The target is an integrase from Ruegeria, one of the enzymes that insert one piece of DNA into another; the chain used here may be a single domain of it. The binder is an antibody Fv, a heavy and a light variable domain, and its residues are numbered sequentially along each chain.

Target sequence: MTEHHETSAHYKRVLFTLGRYRVAVCKDDLQWLFQQRVTVRTCAGARWRNLGYCTTRNALLRFQHRFLGVSSPELAALPDTFKAGGWN

Starting binder, heavy then light: VH: EVQLLESGGGLVQPGGSLRLSCAASGFTFSYIAMSWVRQAPGKGLEWVSAISDSGGSTYYADSVKGRFTISRDNSKNTLYLQMNSLRDEDTAVYYCAKVLGDSNNYYFADWGQGTLVTVSS VL: DIQMTQSPSSLSASVGDRVTITCQASQDNDSYLNWYQQRPGKAPKLLIFEDDALQTGVPSRFSGSGSGTDFTFTISSLQPEDIATYYCQQSYNGITTFGQGTKLEIK

The two are predicted to dock like this:
């Protein structure tokens, strides 16, 4: 079992976490993921559910408002669009 | 701070119509789903309807489907409930609520103080 | 259709008591459960969201737990201001359902 699954609790490419939500970079380095922590165990041990796949900060902002009702400095610090290899 | 102010309640005859409004402030209204929840005197909470942030998706309890229409005007930060063919059992305090989550997992983060609708002969 | 059954329907307890209210969903839709407080004459207020997360400004004596179809709400040490009716709530496929409520009174 590898920790490269995007829904794993141990996935490495997480940009930030806000409560039960996080923003990560997809495994193929193509887009941001907006994810929600879940309590239901899966057979792969995944602890997160994908809610959105975003190539723009504005799309992430809409997801964050929908689920958290607020903006955040972490999201504001992202570039306007996803850029491979530049998120670190 | 989030503020939700319902208006438009009152006394109406069975079969009549009434339109409720909810003025919202303190958050980006166009990004946030909204809902109506009601409570008959001395009774529990009953969900009525919900609407997505854009207004593109609407949902209704079976008890009001076909008679009530939820809508929103994002340019005016206002949520509406058009109630037609009113019945005695529609008598309740109607609450406007700010919704967080998606269609499969949502909850009511903030509530207005309610407006009373009385349907009586 | 989700049906939510709360137990008990009413409860009387003393200040300082641990209070437990349960909520059972008729089916498991992998949905979170939420808890609300409604004091007499007031609008409802969110206390616990997404099973166990405490809403901002809510005292730490309130907590939620459970999963699947069986959920528990706890007040660790009852205070006089906790007189209220408590509701559980779940949503799925656009539809939401509240439990019937639990009326809590102080002895």
């Amino acid at each position: 079992m590898t920790e490269h699954h995007e829904t794993s609790a141990h996935y490495k490419r997480v940009l930030f976490t806000l409560g039960r939500y996080r923003v990560a970079v997809c495994k193929d380095d193509l887009q941001w993921l907006f994810q929600q922590r879940v309590t239901v165990r899966t057979c792969a041990g995944a602890r997160w559910r994908n809610l959105g796949y975003c190539t723009t900060r504005n799309a992430l902002l809409r997801f964050q408002h929908r689920f958290l009702g607020v903006s955040s400095p972490e999201l504001a610090a992202l570039p306007d669009t996803f850029k491979a290899g530049g998120w670190n | 701070e989030v503020q939700l102010l319902e208006s438009g309640g009152g006394l109406v005859q069975p079969g009549g119509s009434l339109r409720l409004s909810c003025a919202a402030s303190g958050f980006t209204f166009s990004y946030i789903a909204m809902s109506w929840v009601r409570q008959a005197p001395g009774k529990g909470l009953e969900w009525v309807s919900a609407i997505s942030d854009s207004g593109g998706s609407t949902y209704y309890a079976d008890s009001v489907k076909g008679r009530f229409t939820i809508s929103r005007d994002n340019s005016k930060n206002t949520l509406y409930l058009q109630m037609n063919s009113l019945r005695d059992e529609d008598t309740a305090v109607y609450y406007c609520a700010k919704v967080l989550g998606d269609s499969n997992n949502y909850y009511f983060a903030d509530w207005g103080q309610g407006t009373l609708v009385t349907v009586s002969s | 259709d989700i049906q939510m059954t709360q137990s008990p329907s009413s409860l009387s307890a003393s200040v300082g008591d641990r209070v437990t209210i349960t909520c059972q969903a008729s089916q498991d839709n992998d949905s979170y459960l939420n808890w609300y407080q409604q004091r007499p004459g007031k609008a409802p207020k969110l206390l616990i969201f997404e099973d166990d997360a405490l809403q901002t400004g809510v005292p730490s004596r309130f907590s939620g737990s459970g999963s699947g179809t069986d959920f528990t709400f706890t007040i660790s040490s009852l205070q006089p201001e906790d007189i209220a009716t408590y509701y559980c709530q779940q949503s799925y496929n656009g539809i939401t359902t509240f439990g019937q409520g639990t009326k809590l009174e102080i002895k």

Everything that follows is computed, not measured: the structures are models, and the effect of each change is inferred from how favorably a structure prediction model rates the interface.

In the starting model the two chains divide the target between them. The heavy chain sits over a helix and the loop just after it. Its Tyr31 lies against target Leu61, Arg62 and His65, and its Ile32 also meets His65. Further along, heavy Leu100 covers Leu68 and Gly69, heavy Gly101 pairs backbone to backbone with Arg66, and heavy Asp102 rests against Phe67. The light chain faces strands and loops rich in arginine. Light Asp30 forms a salt bridge with target Arg49, and light Asp52 forms one with Arg20. Light Glu50 holds Arg20 through both a salt bridge and a backbone hydrogen bond, and also hydrogen-bonds to Tyr21. Light Tyr32 lies on Arg20 and Gln36, while its side chain hydrogen-bonds to the backbone of Arg37. This design is the first baseline, and each trial below is compared with the baseline of its moment.

The first trial is light Asp30Thr, in the first light-chain loop. The aspartate it removes makes the salt bridge with target Arg49. Binding of the binder after light Asp30Thr is predicted to be on par with that of the baseline, which stays as it is. Threonine makes no steady contact with the target. The lost salt bridge therefore seems to matter little in this setting, perhaps because threonine is still small and polar.

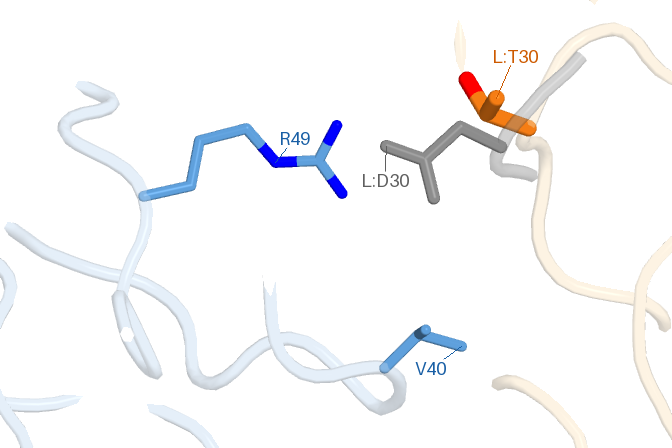
Light Asp30Thr, with the old side chain in gray, the new one in orange and target residues Val40 and Arg49 in blue. Dashes in these pictures mark polar contacts in a single prediction; the text follows the consensus of the predictions, so the two can differ.

The second trial is light Ala53Ser, in the second light-chain loop, where the alanine only grazes target Arg20. The affinity of the light Ala53Ser variant, set against the baseline, is predicted to come out even, and the baseline is kept. Serine grazes Arg20 just as the alanine does. A single small hydroxyl at the margin of the contact probably has too little to act on.

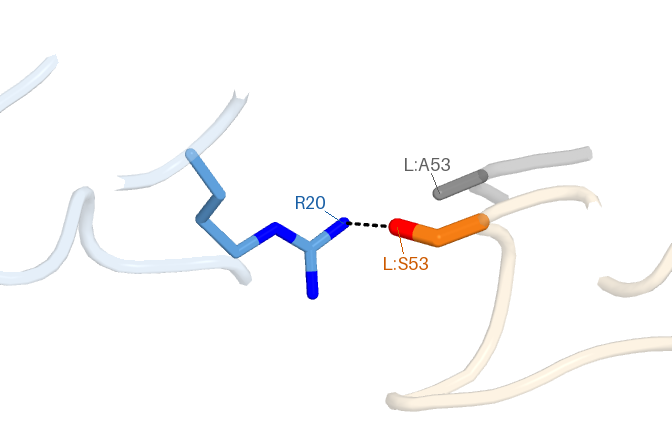
Light Ala53Ser beside target residue Arg20.

The third trial makes two changes together, heavy Asn105Asp and light Tyr32Leu. Heavy Asn105 has only a marginal contact with target Arg49, whereas light Tyr32 lies on Arg20 and Gln36 and hydrogen-bonds to the backbone of Arg37. The doubly changed form of the binder is predicted to grip the target less tightly, so the baseline stands. Neither new residue is placed with confidence. Leucine lacks the flat aromatic ring that covers Arg20, which may explain the loss, but the trial cannot separate the two changes.

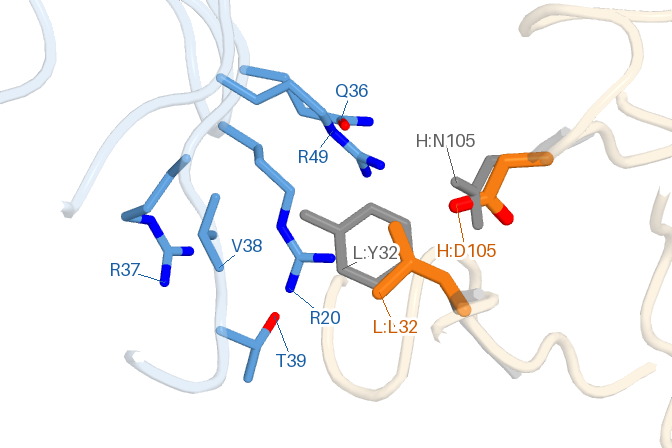
Light Tyr32Leu and heavy Asn105Asp, with target residues Arg20, Gln36, Arg37, Val38, Thr39 and Arg49.

The fourth trial returns to the same light-chain position with Tyr32Phe, which removes only the hydroxyl from the tyrosine just described. Grafting light Tyr32Phe onto the baseline is predicted to improve its grip on the target, and the change is carried forward. Phenylalanine still lies on Arg20 and Gln36, but the hydrogen bond to the backbone of Arg37 is gone. The likely lesson is that the ring matters here more than the hydroxyl.

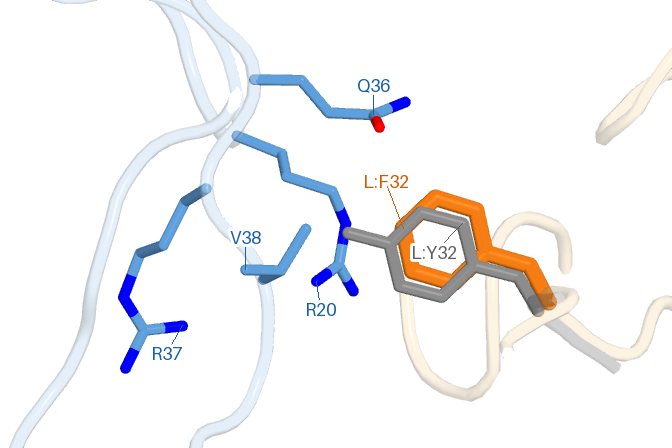
Light Tyr32Phe, with target residues Arg20, Gln36, Arg37 and Val38.

The fifth trial is light Asp30Asn, a swap of nearly equal size that removes the charge facing target Arg49. Light Asp30Asn, applied to this binder, is predicted to yield a looser binder of the target, and the baseline is unchanged. Asparagine makes only slight contact with Thr39 and Arg49. Losing a negative charge beside an arginine is a plausible cost, yet threonine lost the same salt bridge without penalty in the earlier baseline, so the contacts do not fully explain the result.

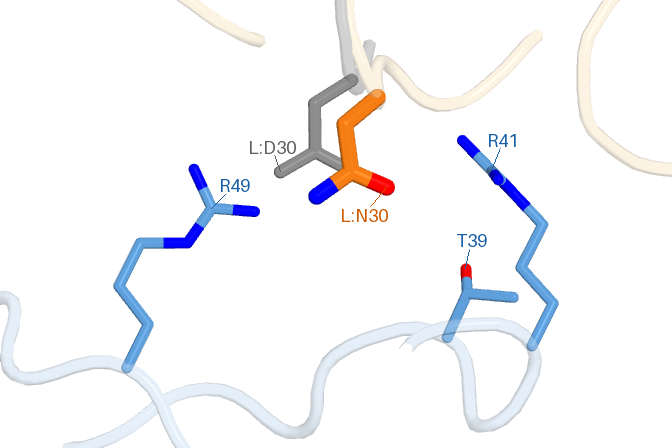
Light Asp30Asn, with target residues Thr39, Arg41 and Arg49.

The sixth trial is light Asp30Ala, which cuts the same side chain back to a methyl group and so gives up the salt bridge with Arg49. The interaction between the target and the light Asp30Ala variant is predicted to suffer badly, and the baseline is kept. The model finds no reliable placement for the alanine. Unlike threonine or asparagine, alanine has no polar group in its side chain, which may be why the loss is so large.

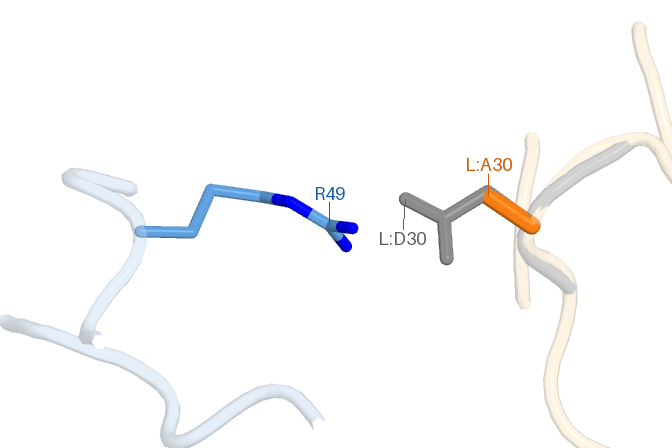
Light Asp30Ala, laid onto the earlier design's pose, with target residue Arg49.

The seventh trial is light Asp52Gly, in the second light-chain loop, where the aspartate forms a salt bridge with target Arg20. Binding of the binder after light Asp52Gly is predicted to be far worse than that of the baseline, which remains in place. The glycine cannot be located with confidence. It has no side chain, and so nothing with which to answer the positive charge of Arg20, which is the likely reason.

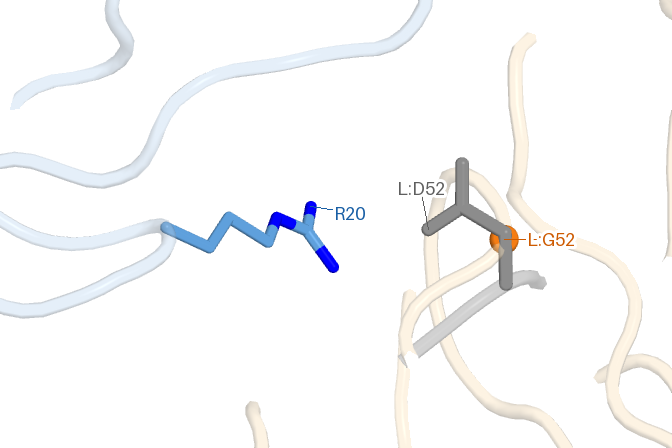
Light Asp52Gly, with target residue Arg20.

The eighth trial moves to the heavy chain with Tyr31Lys, in its first loop. In the current baseline this tyrosine lies against target Arg62 and His65. The affinity of the heavy Tyr31Lys variant, set against the baseline, is predicted to come out far behind, and the change is dropped. No dependable contact can be read for the lysine. It lacks the aromatic surface that tyrosine offers to Arg62 and His65, and that loss is probably felt.

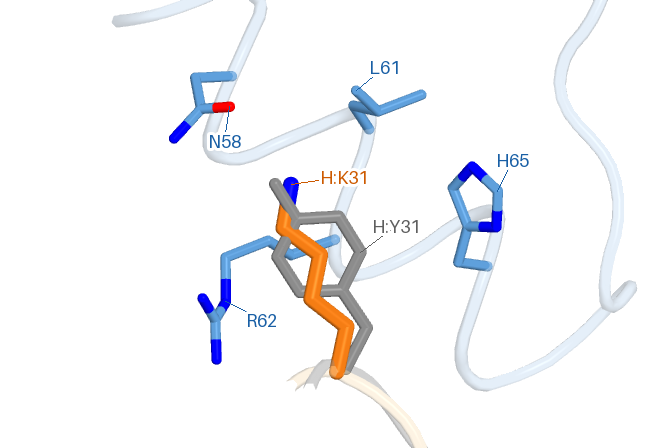
Heavy Tyr31Lys, laid onto the earlier design's pose, with target residues Asn58, Leu61, Arg62 and His65.

The ninth trial pairs two heavy-chain changes, Asp53Gln and Leu100Pro. In the baseline, heavy Asp53 forms salt bridges with target Arg62 and Arg66, and heavy Leu100 rests on Gly69. The form of the binder carrying both is predicted to grip the target far less tightly, and the baseline stands. The model is unsure where either new residue goes. Glutamine has no charge to offer the two arginines, and proline is more rigid than leucine; either could be at fault, and the trial does not say which.

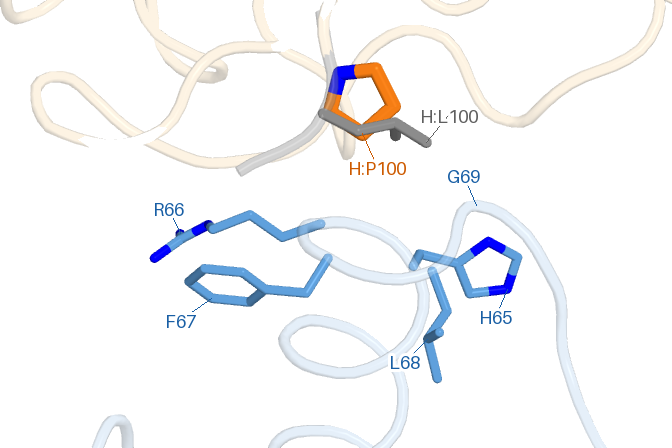
Heavy Leu100Pro, laid onto the earlier design's pose, with target residues His65, Arg66, Phe67, Leu68 and Gly69.

The tenth trial joins heavy Asp102Ser with light Phe32Ile. Heavy Asp102 rests against target Phe67, and light Phe32 lies on Arg20 and Gln36. Grafting this pair onto the baseline is predicted to loosen its grip on the target severely, and neither change is kept. Both new residues lack a trustworthy position. Isoleucine is greasy but not aromatic, which may count against it beside Arg20, though the share owed to the serine is unknown.

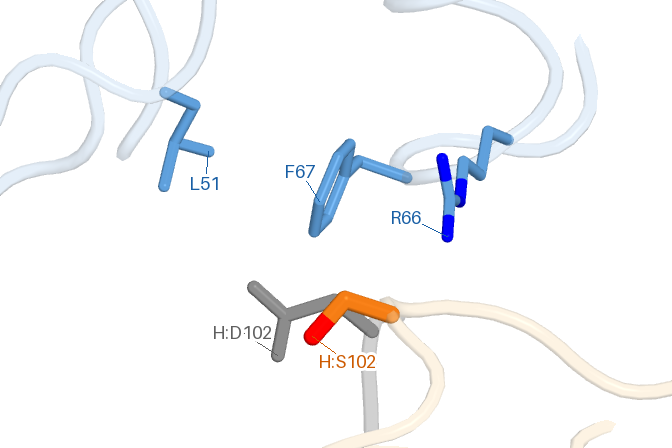
Heavy Asp102Ser, with target residues Leu51, Arg66 and Phe67.

The eleventh trial is heavy Tyr31Asp, which again replaces the tyrosine lying against target Arg62 and His65, this time with a negative charge. Heavy Tyr31Asp, applied to this binder, is predicted to yield a much looser binder of the target, and the baseline is unchanged. The aspartate has no clear resting place in the model. An acid might be expected to suit a site beside an arginine, but lysine and aspartate fail alike, so the missing aromatic ring is the simpler explanation.

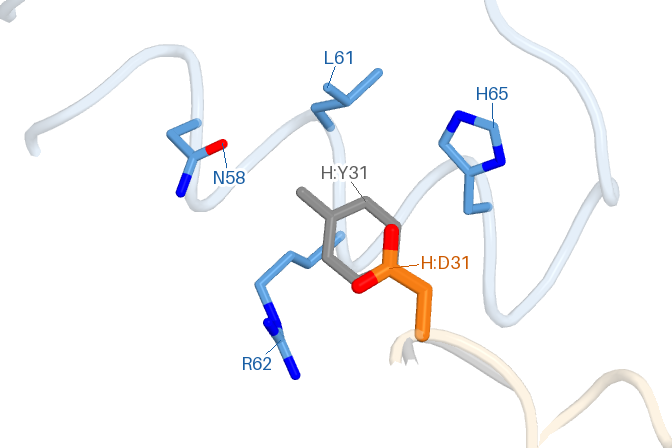
Heavy Tyr31Asp, laid onto the earlier design's pose, with target residues Asn58, Leu61, Arg62 and His65.

The twelfth trial combines heavy Ile32Leu and heavy Gly101Asp. Heavy Ile32 lies against target His65, and heavy Gly101 pairs backbone to backbone with Arg66. The interaction between the target and this double variant is predicted to suffer heavily, and the baseline is retained. Neither leucine nor aspartate is modelled with confidence. Adding a side chain where glycine has none could disturb the close backbone pairing, but this trial alone cannot clear the leucine.

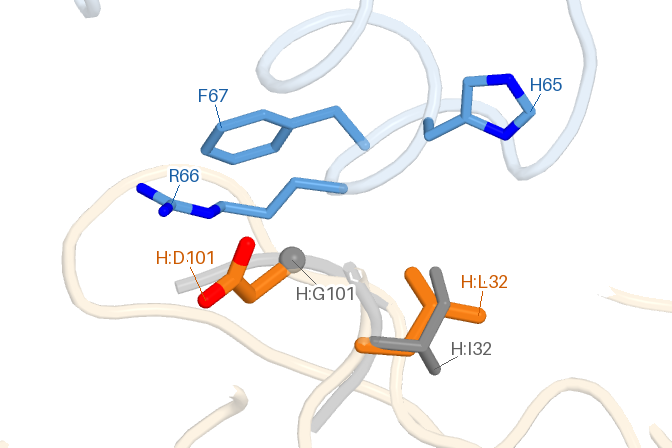
Heavy Gly101Asp and heavy Ile32Leu, laid onto the earlier design's pose, with target residues His65, Arg66 and Phe67.

The thirteenth trial combines heavy Ser30Tyr with heavy Ile32Leu. Heavy Ser30 has only a faint contact with target Arg62, and heavy Ile32 lies against His65. Binding of the binder after the two changes is predicted to be better than that of the baseline, and both are carried forward. Tyrosine 30 now lies on Arg62, while leucine 32 has only light contact with His65 and Arg66. The larger aromatic surface at position 30 is the likelier source of the gain, though the two changes are not separated.

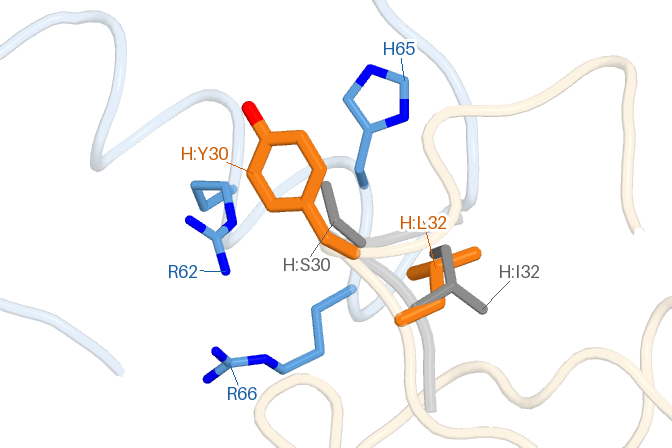
Heavy Ile32Leu and heavy Ser30Tyr, with target residues Arg62, His65 and Arg66.

The fourteenth trial is heavy Leu100Asp, in the third heavy-chain loop, where the leucine rests on target Gly69. The affinity of the heavy Leu100Asp variant, set against the baseline, is predicted to come out far behind, and the baseline stays. The aspartate cannot be placed reliably. Exchanging a greasy side chain for a charged one probably costs the nonpolar contact this position supplies.

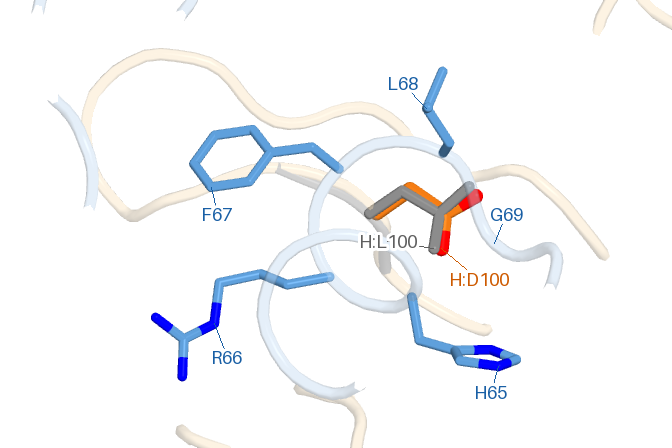
Heavy Leu100Asp, laid onto the earlier design's pose, with target residues His65, Arg66, Phe67, Leu68 and Gly69.

The fifteenth trial is heavy Leu32Phe, at the position that now holds leucine in light contact with target His65 and Arg66. The heavy Leu32Phe form of the binder is predicted to grip the target far less tightly, so leucine is kept. The model gives the phenylalanine no settled position. Its ring is bulkier than the side chain of leucine or isoleucine, and there may be no room for it.

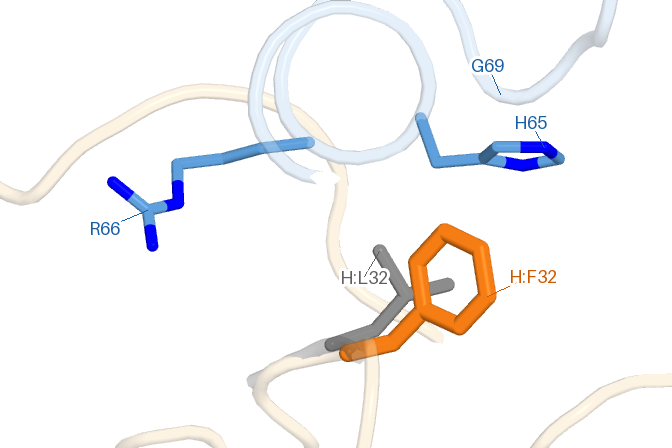
Heavy Leu32Phe, laid onto the earlier design's pose, with target residues His65, Arg66 and Gly69.

The sixteenth trial makes two light-chain changes, Asp30Asn and Asp52Arg. In the current baseline light Asp30 forms salt bridges with both Arg41 and Arg49 of the target, and light Asp52 forms one with Arg20. Grafting the pair onto the baseline is predicted to loosen its grip on the target greatly, and both are set aside. Neither residue is confidently positioned. Arginine at 52 would set like charges near each other at Arg20, a likely source of harm, although the asparagine may add to it.

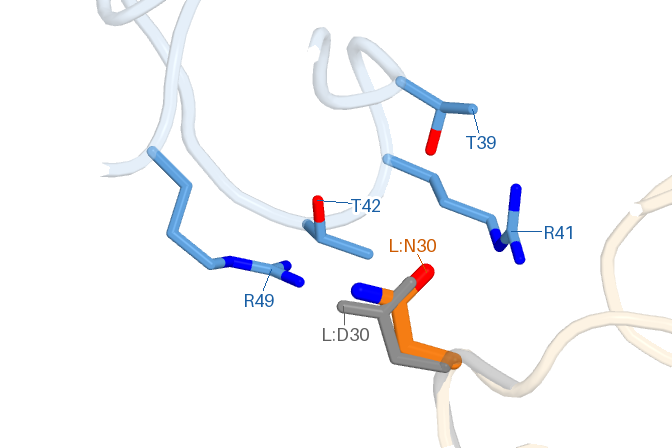
Light Asp30Asn, laid onto the earlier design's pose, with target residues Thr39, Arg41, Thr42 and Arg49.

The seventeenth trial is heavy Tyr107Arg, in the third heavy-chain loop, where the tyrosine side chain hydrogen-bonds to the backbone of target Phe67. Heavy Tyr107Arg, applied to this binder, is predicted to yield a tighter binder of the target, and the arginine joins the baseline. Its side chain makes the same kind of hydrogen bond to the backbone of Phe67. Since the listed contact is unchanged, the contacts do not explain the gain.

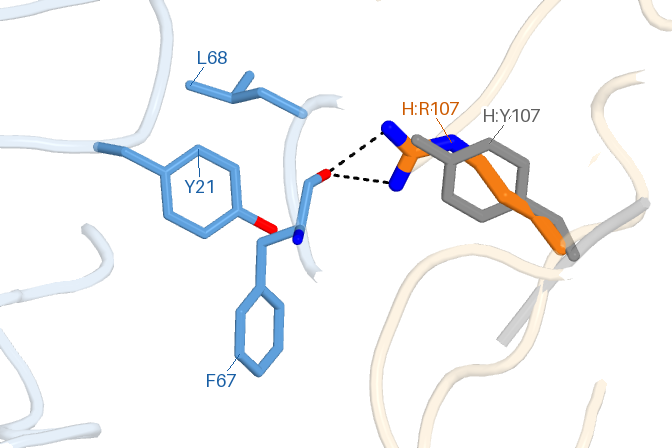
Heavy Tyr107Arg, with target residues Tyr21, Phe67 and Leu68.

The eighteenth trial is light Asp30Trp, which replaces the aspartate, now in a salt bridge with target Arg41, with a large aromatic residue. The interaction between the target and the light Asp30Trp variant is predicted to suffer, and the baseline is unchanged. Tryptophan does lie against Arg41, but that contact seems not to make up for the lost negative charge.

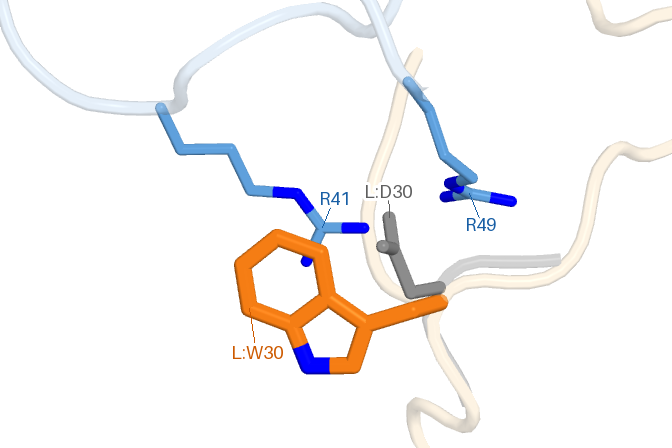
Light Asp30Trp, with target residues Arg41 and Arg49.

The best design is therefore the baseline left by the seventeenth trial. It carries light Tyr32Phe and heavy Ser30Tyr, Ile32Leu and Tyr107Arg, and it is predicted to bind far better than the starting design.

Final binder, heavy then light: VH: EVQLLESGGGLVQPGGSLRLSCAASGFTFYYLAMSWVRQAPGKGLEWVSAISDSGGSTYYADSVKGRFTISRDNSKNTLYLQMNSLRDEDTAVYYCAKVLGDSNNYRFADWGQGTLVTVSS VL: DIQMTQSPSSLSASVGDRVTITCQASQDNDSFLNWYQQRPGKAPKLLIFEDDALQTGVPSRFSGSGSGTDFTFTISSLQPEDIATYYCQQSYNGITTFGQGTKLEIK

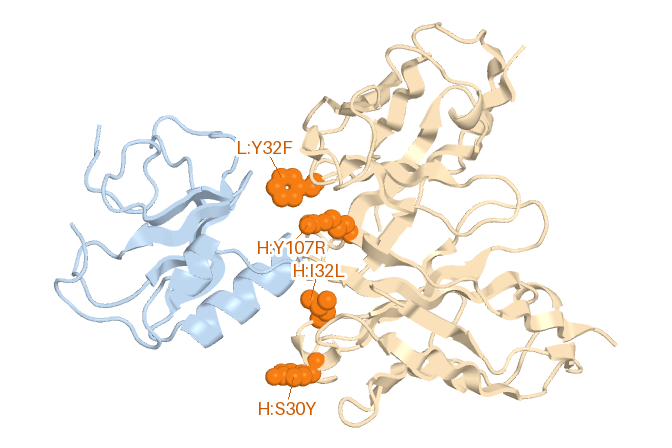
The whole final complex, with the target in pale blue, the binder in pale orange and the side chains that differ from the start as orange spheres.

What this target wants from a binder, so far as the predictions go, follows from its surface: a helix bearing Arg62, His65 and Arg66, and a second patch built around Arg20, Arg41 and Arg49. Over the helix, the predictions favor aromatic residues at heavy 30 and 31. Tyrosine at 31 gives way to neither lysine nor aspartate, while the case for tyrosine at 30 rests on a paired trial. Heavy 32 accepts leucine in that same pair but not the bulkier phenylalanine. Heavy 100 favors leucine and rejects aspartate; proline also fails there, but only in company with another change. Glycine at heavy 101 and the aspartates at heavy 53 and 102 are best kept, with the caution that each was tested only in a pair. Arginine is favored over tyrosine at heavy 107, for reasons the contacts leave open.

Over the second patch, the predictions favor acids and one flat ring. Light Asp52 should stay negative, since glycine costs a great deal there. Light Asp30 is the safest choice at its position: alanine, asparagine and tryptophan all lose ground, and threonine merely held even in the starting design. Light 32 favors phenylalanine over tyrosine, and the nonaromatic leucine and isoleucine appear only in pairs that fail. Light Glu50, which holds Arg20 and Tyr21, and light Asp28, which forms a salt bridge with Arg41 in the final model, were never varied, so keeping them is prudent but untested. What the predictions advise against, above all, is giving up the acids that face these arginines or trading away the aromatic ring at heavy 31.